# Reading a Charged and Aromatic Binding Site, One Substitution at a Time

The target is the C-terminal domain of an IucA/IucC-like aerobactin siderophore biosynthesis protein from Pontibacillus. The site poses a mixed chemical problem: acidic side chains, aromatic rings and basic side chains lie close together, so a small binder must place opposite charges and greasy surfaces side by side. The binder is a 66-residue miniprotein whose N-terminal loop, helix 1 and helix 3 face the target. Structures and outcomes alike are computed here, not measured, and whether any design really binds is unknown.

Target sequence: MNLTLDEVDVLDHYFRYYHPTYHDGEQRVEEISLDAFRDVNQFKEILEQVSSFINSDSQRATASMITKRLGYYFVTGMLAPMTLYSKLPVVEVEDKKLIRLDDHKKWFPKWSNESYRSLSIPKSAREKSVKHHFTVLIETMVLPIFTTVHRVTSLPMKIMWENFATYVYWFYEQFAYEIVQKAQANTVLCDYQAIRGIEGKVFQQKQNPITQFALRKEKGKEKRLFCCLTYQLNNEHTYCKVCPLLKN

Starting binder sequence: MRKFRDIPALLRYASKMMRRYGYSEEEVERAKRIVRKDPENAFILQERLNEALLDGVLDLKPFLRR

Predicted structure:
């Protein structure tokens, strides 16, 4: 069952998700196929263009920022429809685009599922379906993209995994509960638990990064383990709230 | 022109984020009054929260003067 226009309306409202008709009067200043992020030469071009746009002299810092945006989109574009609507967007990189409108001064395009195709989750097989969807998302979309970013920039994979994990926690530990009905709260918790139960080998890691960084937070360690390099992108070099470089 | 879908949910979320970033309870209550007085401010507040989510820094000083 495809995503309905009402469901896409909610996603556009809360997240950077492209609704097919709400932006007809806005000029698209940039369109980037998600497939381009898996290609070394195309990603080099994207990286140059984004670095120029944000006036960055650090390609690694720009790349880290890009993977924070992508981590946000992997959550809001692929996981939120699963948890909110029990619909699994097709995990096909060719079906995904980033669309930048002239509505934001920062590099913060909207995510587009071009076809809105999705599969409904069988009631009796939810945990298995969630684990499979996330596994396919990691193996076919996230990991190849992060690998390309690493090859081009030497940005450590562990920074990119923590960039992604940060938005998983934001959604599943906080934001989802602000927008679901009380009856859906258990679904949010169960989907989060299913994601944390996935083996590390899916990520080509010893331990699932989602679980690794969640356990650190549960032990009271508020700061990120690895700096996301965002401080290098602003003139004041202001550290984010959770930056490990920030002195107490 | 779209209306803001769920102002109560926004204000609950904004309160949590503002406290996390060190804003006082007085500043949290002021942000709520700004949105309640003019619901169009909800879009501005949401944009600032999204920027903080991605950049790790929440600057609401200009917003709190509205």
């Amino acid at each position: 069952m495809n995503l309905t226009l009402d469901e896409v309306d909610v996603l556009d409202h809360y997240f950077r998700y492209y609704h097919p008709t709400y932006h007809d009067g806005e000029q698209r200043v940039e369109e980037i196929s998600l497939d381009a992020f898996r290609d070394v030469n195309q990603f080099k071009e994207i990286l140059e263009q984004v670095s120029s746009f944000i006036n960055s002299d650090s390609q690694r810092a720009t790349a880290s920022m890009i993977t924070k945006r992508l981590g946000y989109y992997f959550v809001t574009g692929m996981l939120a429809p699963m948890t909110l609507y029990s619909k699994l967007p097709v995990v096909e990189v060719e079906d995904k685009k980033l669309i930048r409108l002239d509505d934001h001064k920062k590099w913060f395009p909207k995510w587009s599922n071009e076809s809105y195709r999705s599969l409904s989750i069988p009631k009796s097989a939810r945990e298995k379906s969630v684990k499979h969807h996330f596994t396919v998302l990691i193996e076919t979309m996230v990991l190849p993209i992060f690998t390309t970013v690493h090859r081009v920039t030497s940005l450590p994979m562990k920074i990119m995994w923590e960039n992604f994990a940060t938005y998983v926690y934001w959604f599943y530990e906080q934001f989802a509960y602000e927008i679901v009905q009380k009856a859906q709260a258990n679904t949010v918790l169960c989907d989060y638990q299913a994601i944390r139960g996935i083996e590390g080998k899916v990520f080509q890691q010893k331990q699932n990064p989602i679980t690794q960084f969640a356990l650190r937070k549960e032990k009271g360690k508020e700061k990120r383990l690895f700096c996301c390099l965002t401080y290098q992108l602003n003139n004041e070099h202001t550290y984010c709230k959770v930056c490990p470089l920030l002195k107490n | 022109m779209r209306k803001f879908r769920d102002i109560p949910a926004l204000l609950r979320y904004a309160s949590k984020m503002m406290r996390r970033y060190g804003y006082s309870e007085e500043e949290v209550e002021r942000a709520k009054r700004i949105v309640r007085k003019d619901p169009e401010n909800a879009f501005i507040l949401q944009e600032r929260l999204n920027e903080a989510l991605l950049d790790g820094v929440l600057d609401l000083k200009p917003f709190l003067r509205r």

Each design below is compared with the incumbent, the best design so far. The starting binder is the first incumbent.

## The N-terminal loop and the acidic helix

The first substitution is F4->P, in the loop that precedes helix 1. In the incumbent, binder F4 rests against the target's H13, while its neighbours R2 and R5 form salt bridges with the target's acidic residues. With F4->P installed, the binder is predicted to prove superior, and it becomes the incumbent. P4 only grazes H13, so the contacts at this position don't explain the gain. Nearby, binder R5 now also packs against the target's D9, and binder Q46 against its Y14.

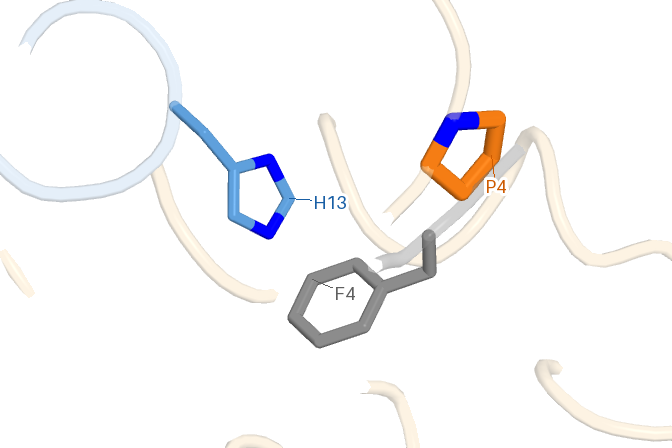
F4->P beside the target's H13, with the old side chain in gray, the new one in orange and the target in blue. Here and below, any dashes link polar atoms that lie close in one sampled model; the description keeps to bonds found in a majority of the models.

The next design changes R2->L in the same loop. Binder R2 makes a salt bridge with the target's D12 and packs on its Y22, though it also sits near K110, a like charge. The interaction made by the R2->L variant is predicted to lose a great deal of strength against the incumbent, which stays. L2 packs on H13 instead, and binder R5 loses its salt bridges with the target's D6 and D9. Probably an uncharged side chain cannot replace arginine's attraction to this acidic surface.

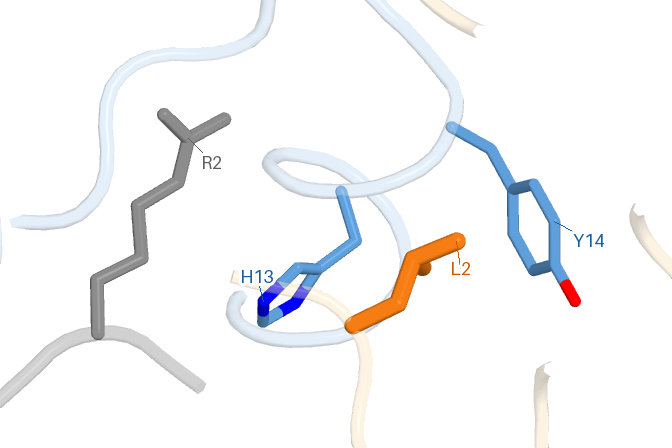
R2->L near the target's H13 and Y14, with the old binder laid onto the new pose.

## Helix 3 and helix 1 around the aromatic cluster

A42->S lies on helix 3, where binder A42 has no lasting contact with the target. As a variant of the incumbent, A42->S is predicted to be an equally effective binder of the target, so it is not carried forward. S42 comes only marginally within reach of H13, which fits a small change in a side chain with little to do.

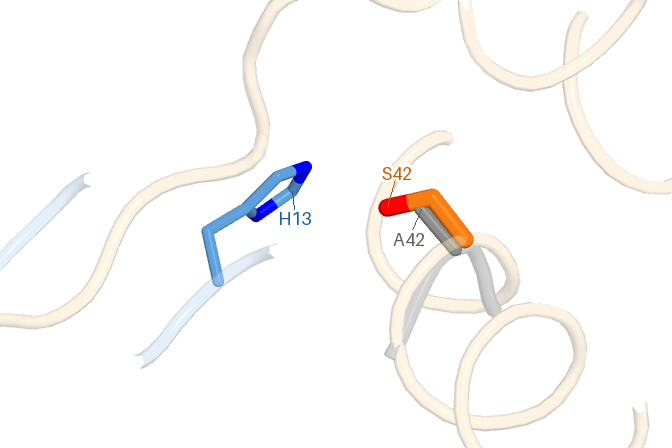
A42->S on helix 3, with the target's H13.

Two substitutions come together next: Y13->V on helix 1 and L53->V on helix 3. Binder Y13 hydrogen-bonds to the target's W170 and packs on Q174 and F175. Binder L53 packs on Y72, Y167 and W170, and its backbone hydrogen-bonds to Y167. Put simply, the pair is predicted to make this binder stick to the target less tightly, and the incumbent stays. V13 keeps F175 and adds E178 but has no hydrogen bond to W170; V53 still packs on the same three aromatics, without the backbone bond. The loss of tyrosine's polar group may matter, but the pair does not separate the two contributions.

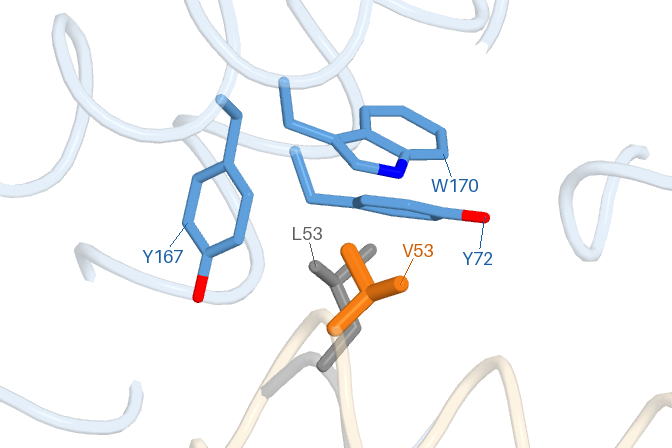
L53->V facing the target's Y72, Y167 and W170.

The following design enlarges two neighbours on helix 3, L53->Y and L54->W. Binder L53 has the contacts just described. Binder L54 packs on the target's R69, Y72, F108 and Y167, and its backbone hydrogen-bonds to K68. With both installed, the binder is predicted to prove far inferior, and the incumbent stays. The model does not settle on a trustworthy placement for either new side chain, so no new contacts can be read from it. Bulk that the site cannot accommodate is a plausible cause, though the pair hides which residue matters more.

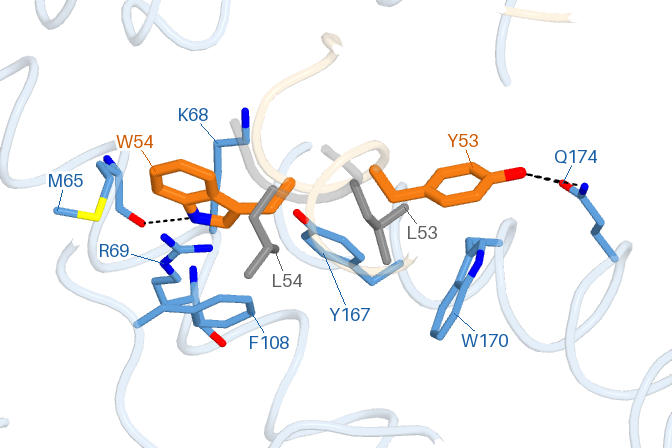
L53->Y and L54->W among target residues including K68, R69, F108, Y167 and W170.

## The outer face of helix 3 and the chain's first residue

E47->D shortens an acidic side chain on helix 3. Binder E47 forms a salt bridge with the target's R16. The interaction made by the E47->D variant is predicted to keep the strength of the incumbent, which therefore stays. D47 makes the same salt bridge, as expected when the negative charge is retained.

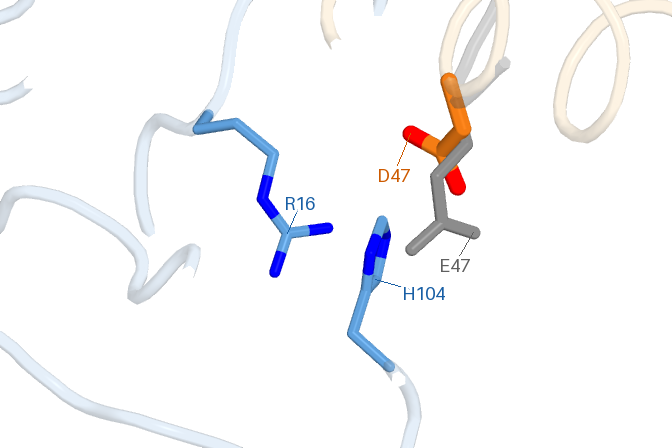
E47->D near the target's R16 and H104.

M1->R changes the first residue of the loop, where binder M1 makes only slight contact with the target's Y22. As a variant of the incumbent, M1->R is predicted to be an equally effective binder of the target, and it is not adopted. R1 has the same slight contact with Y22, so the added positive charge apparently finds no partner.

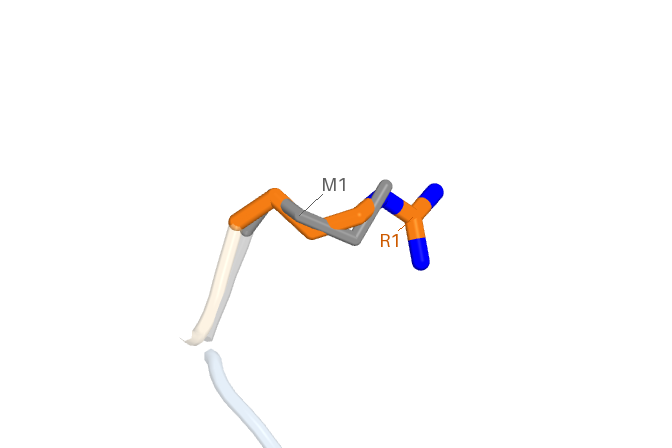
M1->R at the start of the binder, with no target residue close enough to be drawn.

E51->Q returns to helix 3 and removes a charge while nearly preserving size. Binder E51 packs on the target's K106 and forms a salt bridge with it. Put simply, E51->Q is predicted to make this binder stick to the target less tightly, and the incumbent stays. Q51 has only a marginal contact with K106. A regained backbone hydrogen bond between binder G56 and the target's K241 does not make up the difference. The likely reason is the lost charge pairing with lysine.

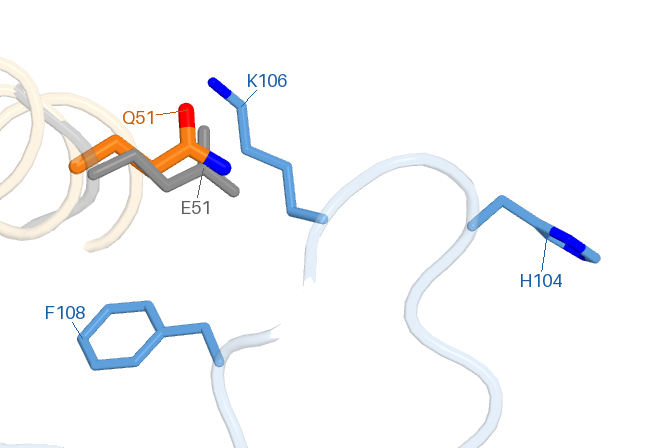
E51->Q beside the target's H104, K106 and F108.

## Charge on helix 1, and two neighbours on helix 3

K16->Y sits midway along helix 1, where binder K16 forms a salt bridge with the target's E178. With K16->Y installed, the binder is predicted to prove far inferior, and the incumbent stays. Y16 finds no lasting contact with the target. Tyrosine carries no positive charge to answer the glutamate, which probably accounts for much of the loss.

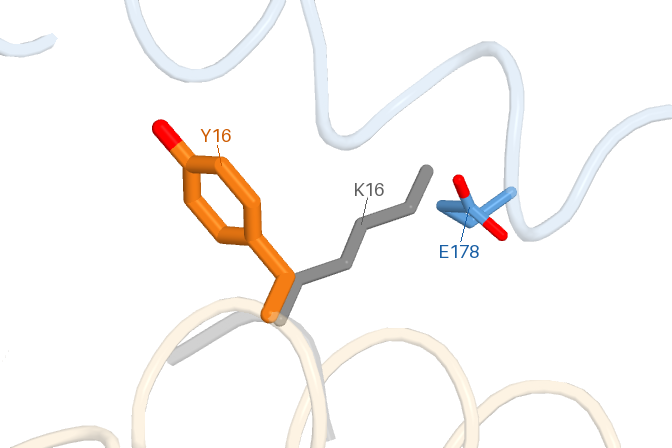
K16->Y opposite the target's E178.

The next design joins E51->S and L54->I on helix 3. Binder E51 has its salt bridge with the target's K106, and binder L54 its packing on R69, Y72, F108 and Y167. The interaction made by this double variant is predicted to lose a great deal of strength against the incumbent, which stays. S51 has only faint contact with K106 and F108, while I54 keeps every contact listed for L54. Binder L53, however, no longer packs on Y72 or Y167. Losing the charge at position 51 probably contributes, in line with E51->Q, but the share due to L54->I remains unknown.

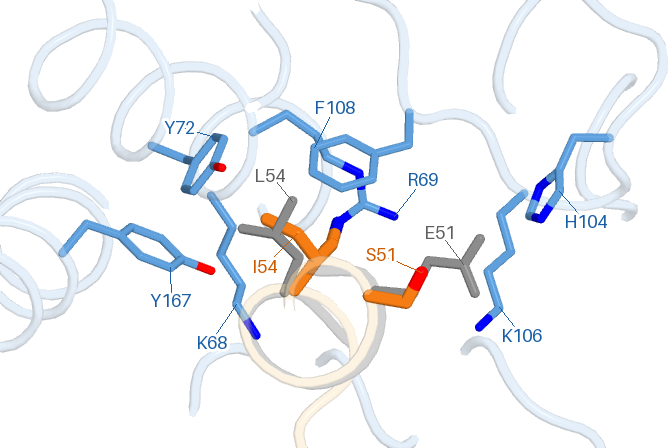
E51->S and L54->I among target residues including R69, Y72, K106, F108 and Y167.

A9->M lengthens a side chain near the start of helix 1. Binder A9 lies at the fringe of the target's Y14 and E178. As a variant of the incumbent, A9->M is predicted to be an equally effective binder of the target, and it is not carried forward. M9 packs on Y14, E178 and I179, but binder R12 loses its salt bridge and hydrogen bond with E178. The new hydrophobic contact and the lost polar ones may offset each other.

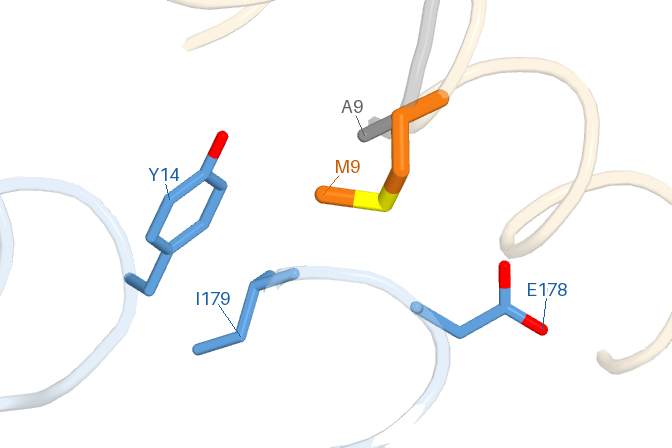
A9->M near the target's Y14, E178 and I179.

## The middle of helix 3 and the start of helix 1

Q46->M replaces a polar side chain on helix 3 with a hydrophobic one. Binder Q46 packs on the target's Y14. Put simply, Q46->M is predicted to make this binder stick to the target more tightly, and it becomes the incumbent. M46 packs on both Y14 and F175, and nearby binder N50 gains a hydrogen bond to Y72. A greasy, unbranched side chain probably suits these two aromatic rings better than an amide does.

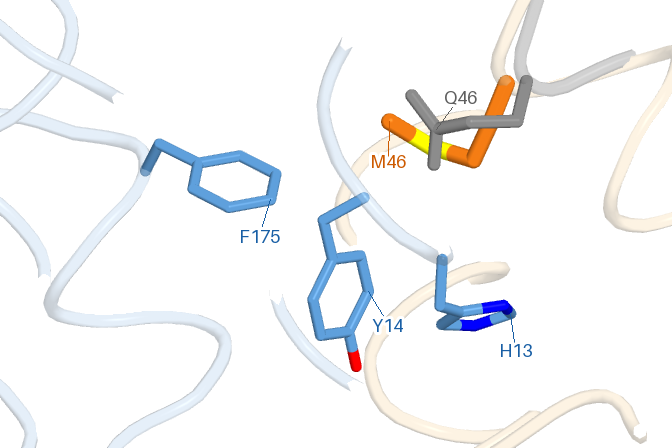
Q46->M between the target's Y14 and F175.

The next design combines D6->N, in the binder's loop, with A42->S on helix 3. Binder D6 has only light contact with the target's Y14 and I179, and binder A42 with H13. With both installed, the binder is predicted to prove superior, and it becomes the incumbent. N6 hydrogen-bonds to Y14 and to the backbone of I179, and S42 hydrogen-bonds to H13. Binder A9 and L10 also gain packing, though R2, R5 and L53 each lose a contact. A neutral amide may fit better than an acid here. A42->S alone was neutral in an earlier background, but D6->N was never tried alone, so the credit stays shared.

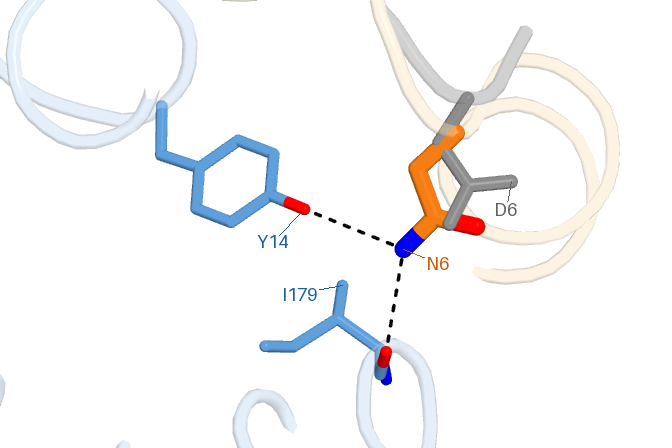
D6->N near the target's Y14 and I179.

K3->R keeps the positive charge at another loop position, where binder K3 has no lasting contact with the target. The interaction made by the K3->R variant is predicted to keep the strength of the incumbent, which stays. R3 forms a salt bridge with the target's D6, and binder R2 gains a hydrogen bond to Y22. Why these additions bring no predicted gain is not clear from the contacts.

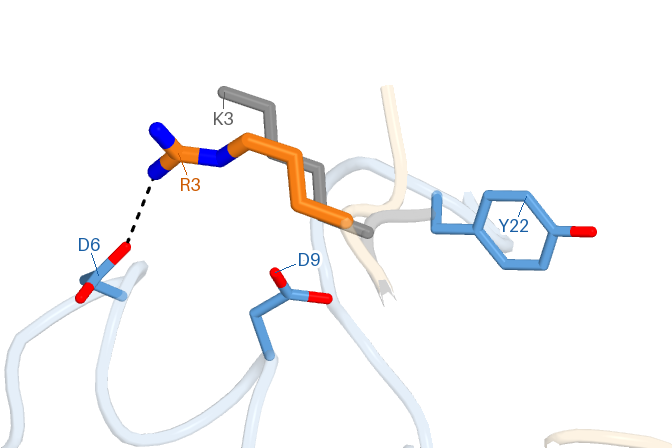
K3->R near the target's D6, D9 and Y22.

## The far end of helix 1 and the loop arginine

R20->A trims a long side chain towards the end of helix 1. Binder R20 hydrogen-bonds to the target's Q174. As a variant of the incumbent, R20->A is predicted to be an equally effective binder of the target, and it is not adopted. A20 loses that bond, but its backbone hydrogen-bonds to K241, which may compensate.

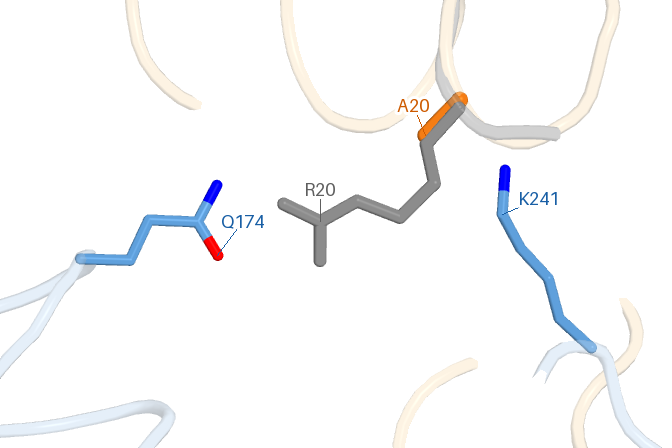
R20->A near the target's Q174 and K241.

R5->I returns to the loop. Binder R5 forms salt bridges with the target's D6 and D9, packs on V10, and makes a backbone hydrogen bond to H13. Put simply, R5->I is predicted to make this binder stick to the target far less tightly, and the incumbent stays. I5 packs on V10, Y14 and I179, but both salt bridges are gone, as are binder N6's hydrogen bonds. Hydrophobic contact probably cannot repay the lost charge pairing.

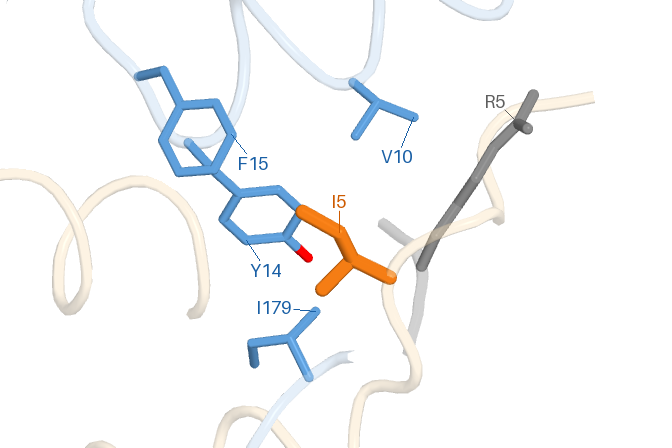
R5->I near the target's V10, Y14, F15 and I179, with the old binder laid onto the new pose.

## The assembled interface

The best design overall carries F4->P, Q46->M, D6->N and A42->S, and is predicted to be a far stronger binder than the starting design.

Final binder sequence: MRKPRNIPALLRYASKMMRRYGYSEEEVERAKRIVRKDPENSFILMERLNEALLDGVLDLKPFLRR

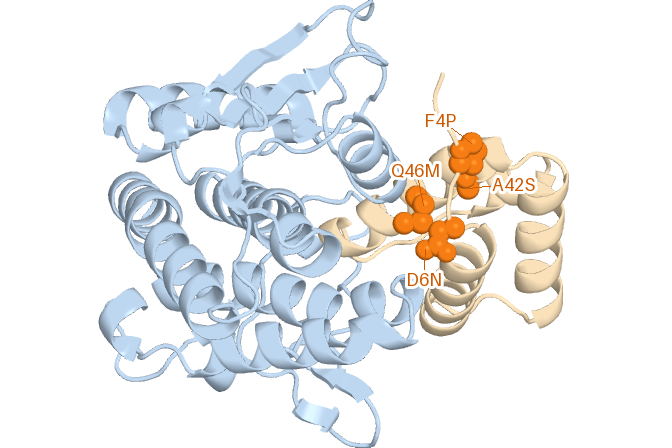
The whole final complex, with the target in pale blue, the binder in pale orange and the side chains that differ from the start as orange spheres.

## What this target wants from a binder

The predictions favor positive charge on the binder's loop and helix 1, facing the target's acids. R2 and R5 answer D6, D9 and D12, and K16 answers E178; the one uncharged replacement tried at each is predicted to cost a great deal. On helix 3 the signs reverse. E51 should stay acidic opposite K106, while position 47 accepts either acid opposite R16.

Between these charges, the aromatic cluster favors hydrophobic side chains of moderate size. Methionine at 46 suits Y14 and F175, and leucines at 53 and 54 are the safest choice. Larger aromatics at both positions together are predicted to fail badly. The evidence against smaller or branched replacements there is weaker, because each was tried alongside another change. Y13 likewise looks worth keeping for its bond to W170, with the same doubt.

Small polar groups appear useful at 6 and 42, at least as a pair, and proline is favored over phenylalanine at 4 for reasons the contacts leave open. Positions 1, 3, 9 and 20 tolerate the changes tried. They also show that an added contact need not bring a predicted gain, especially when a neighbour loses one. The main thing to avoid is giving up a charge that already has its partner.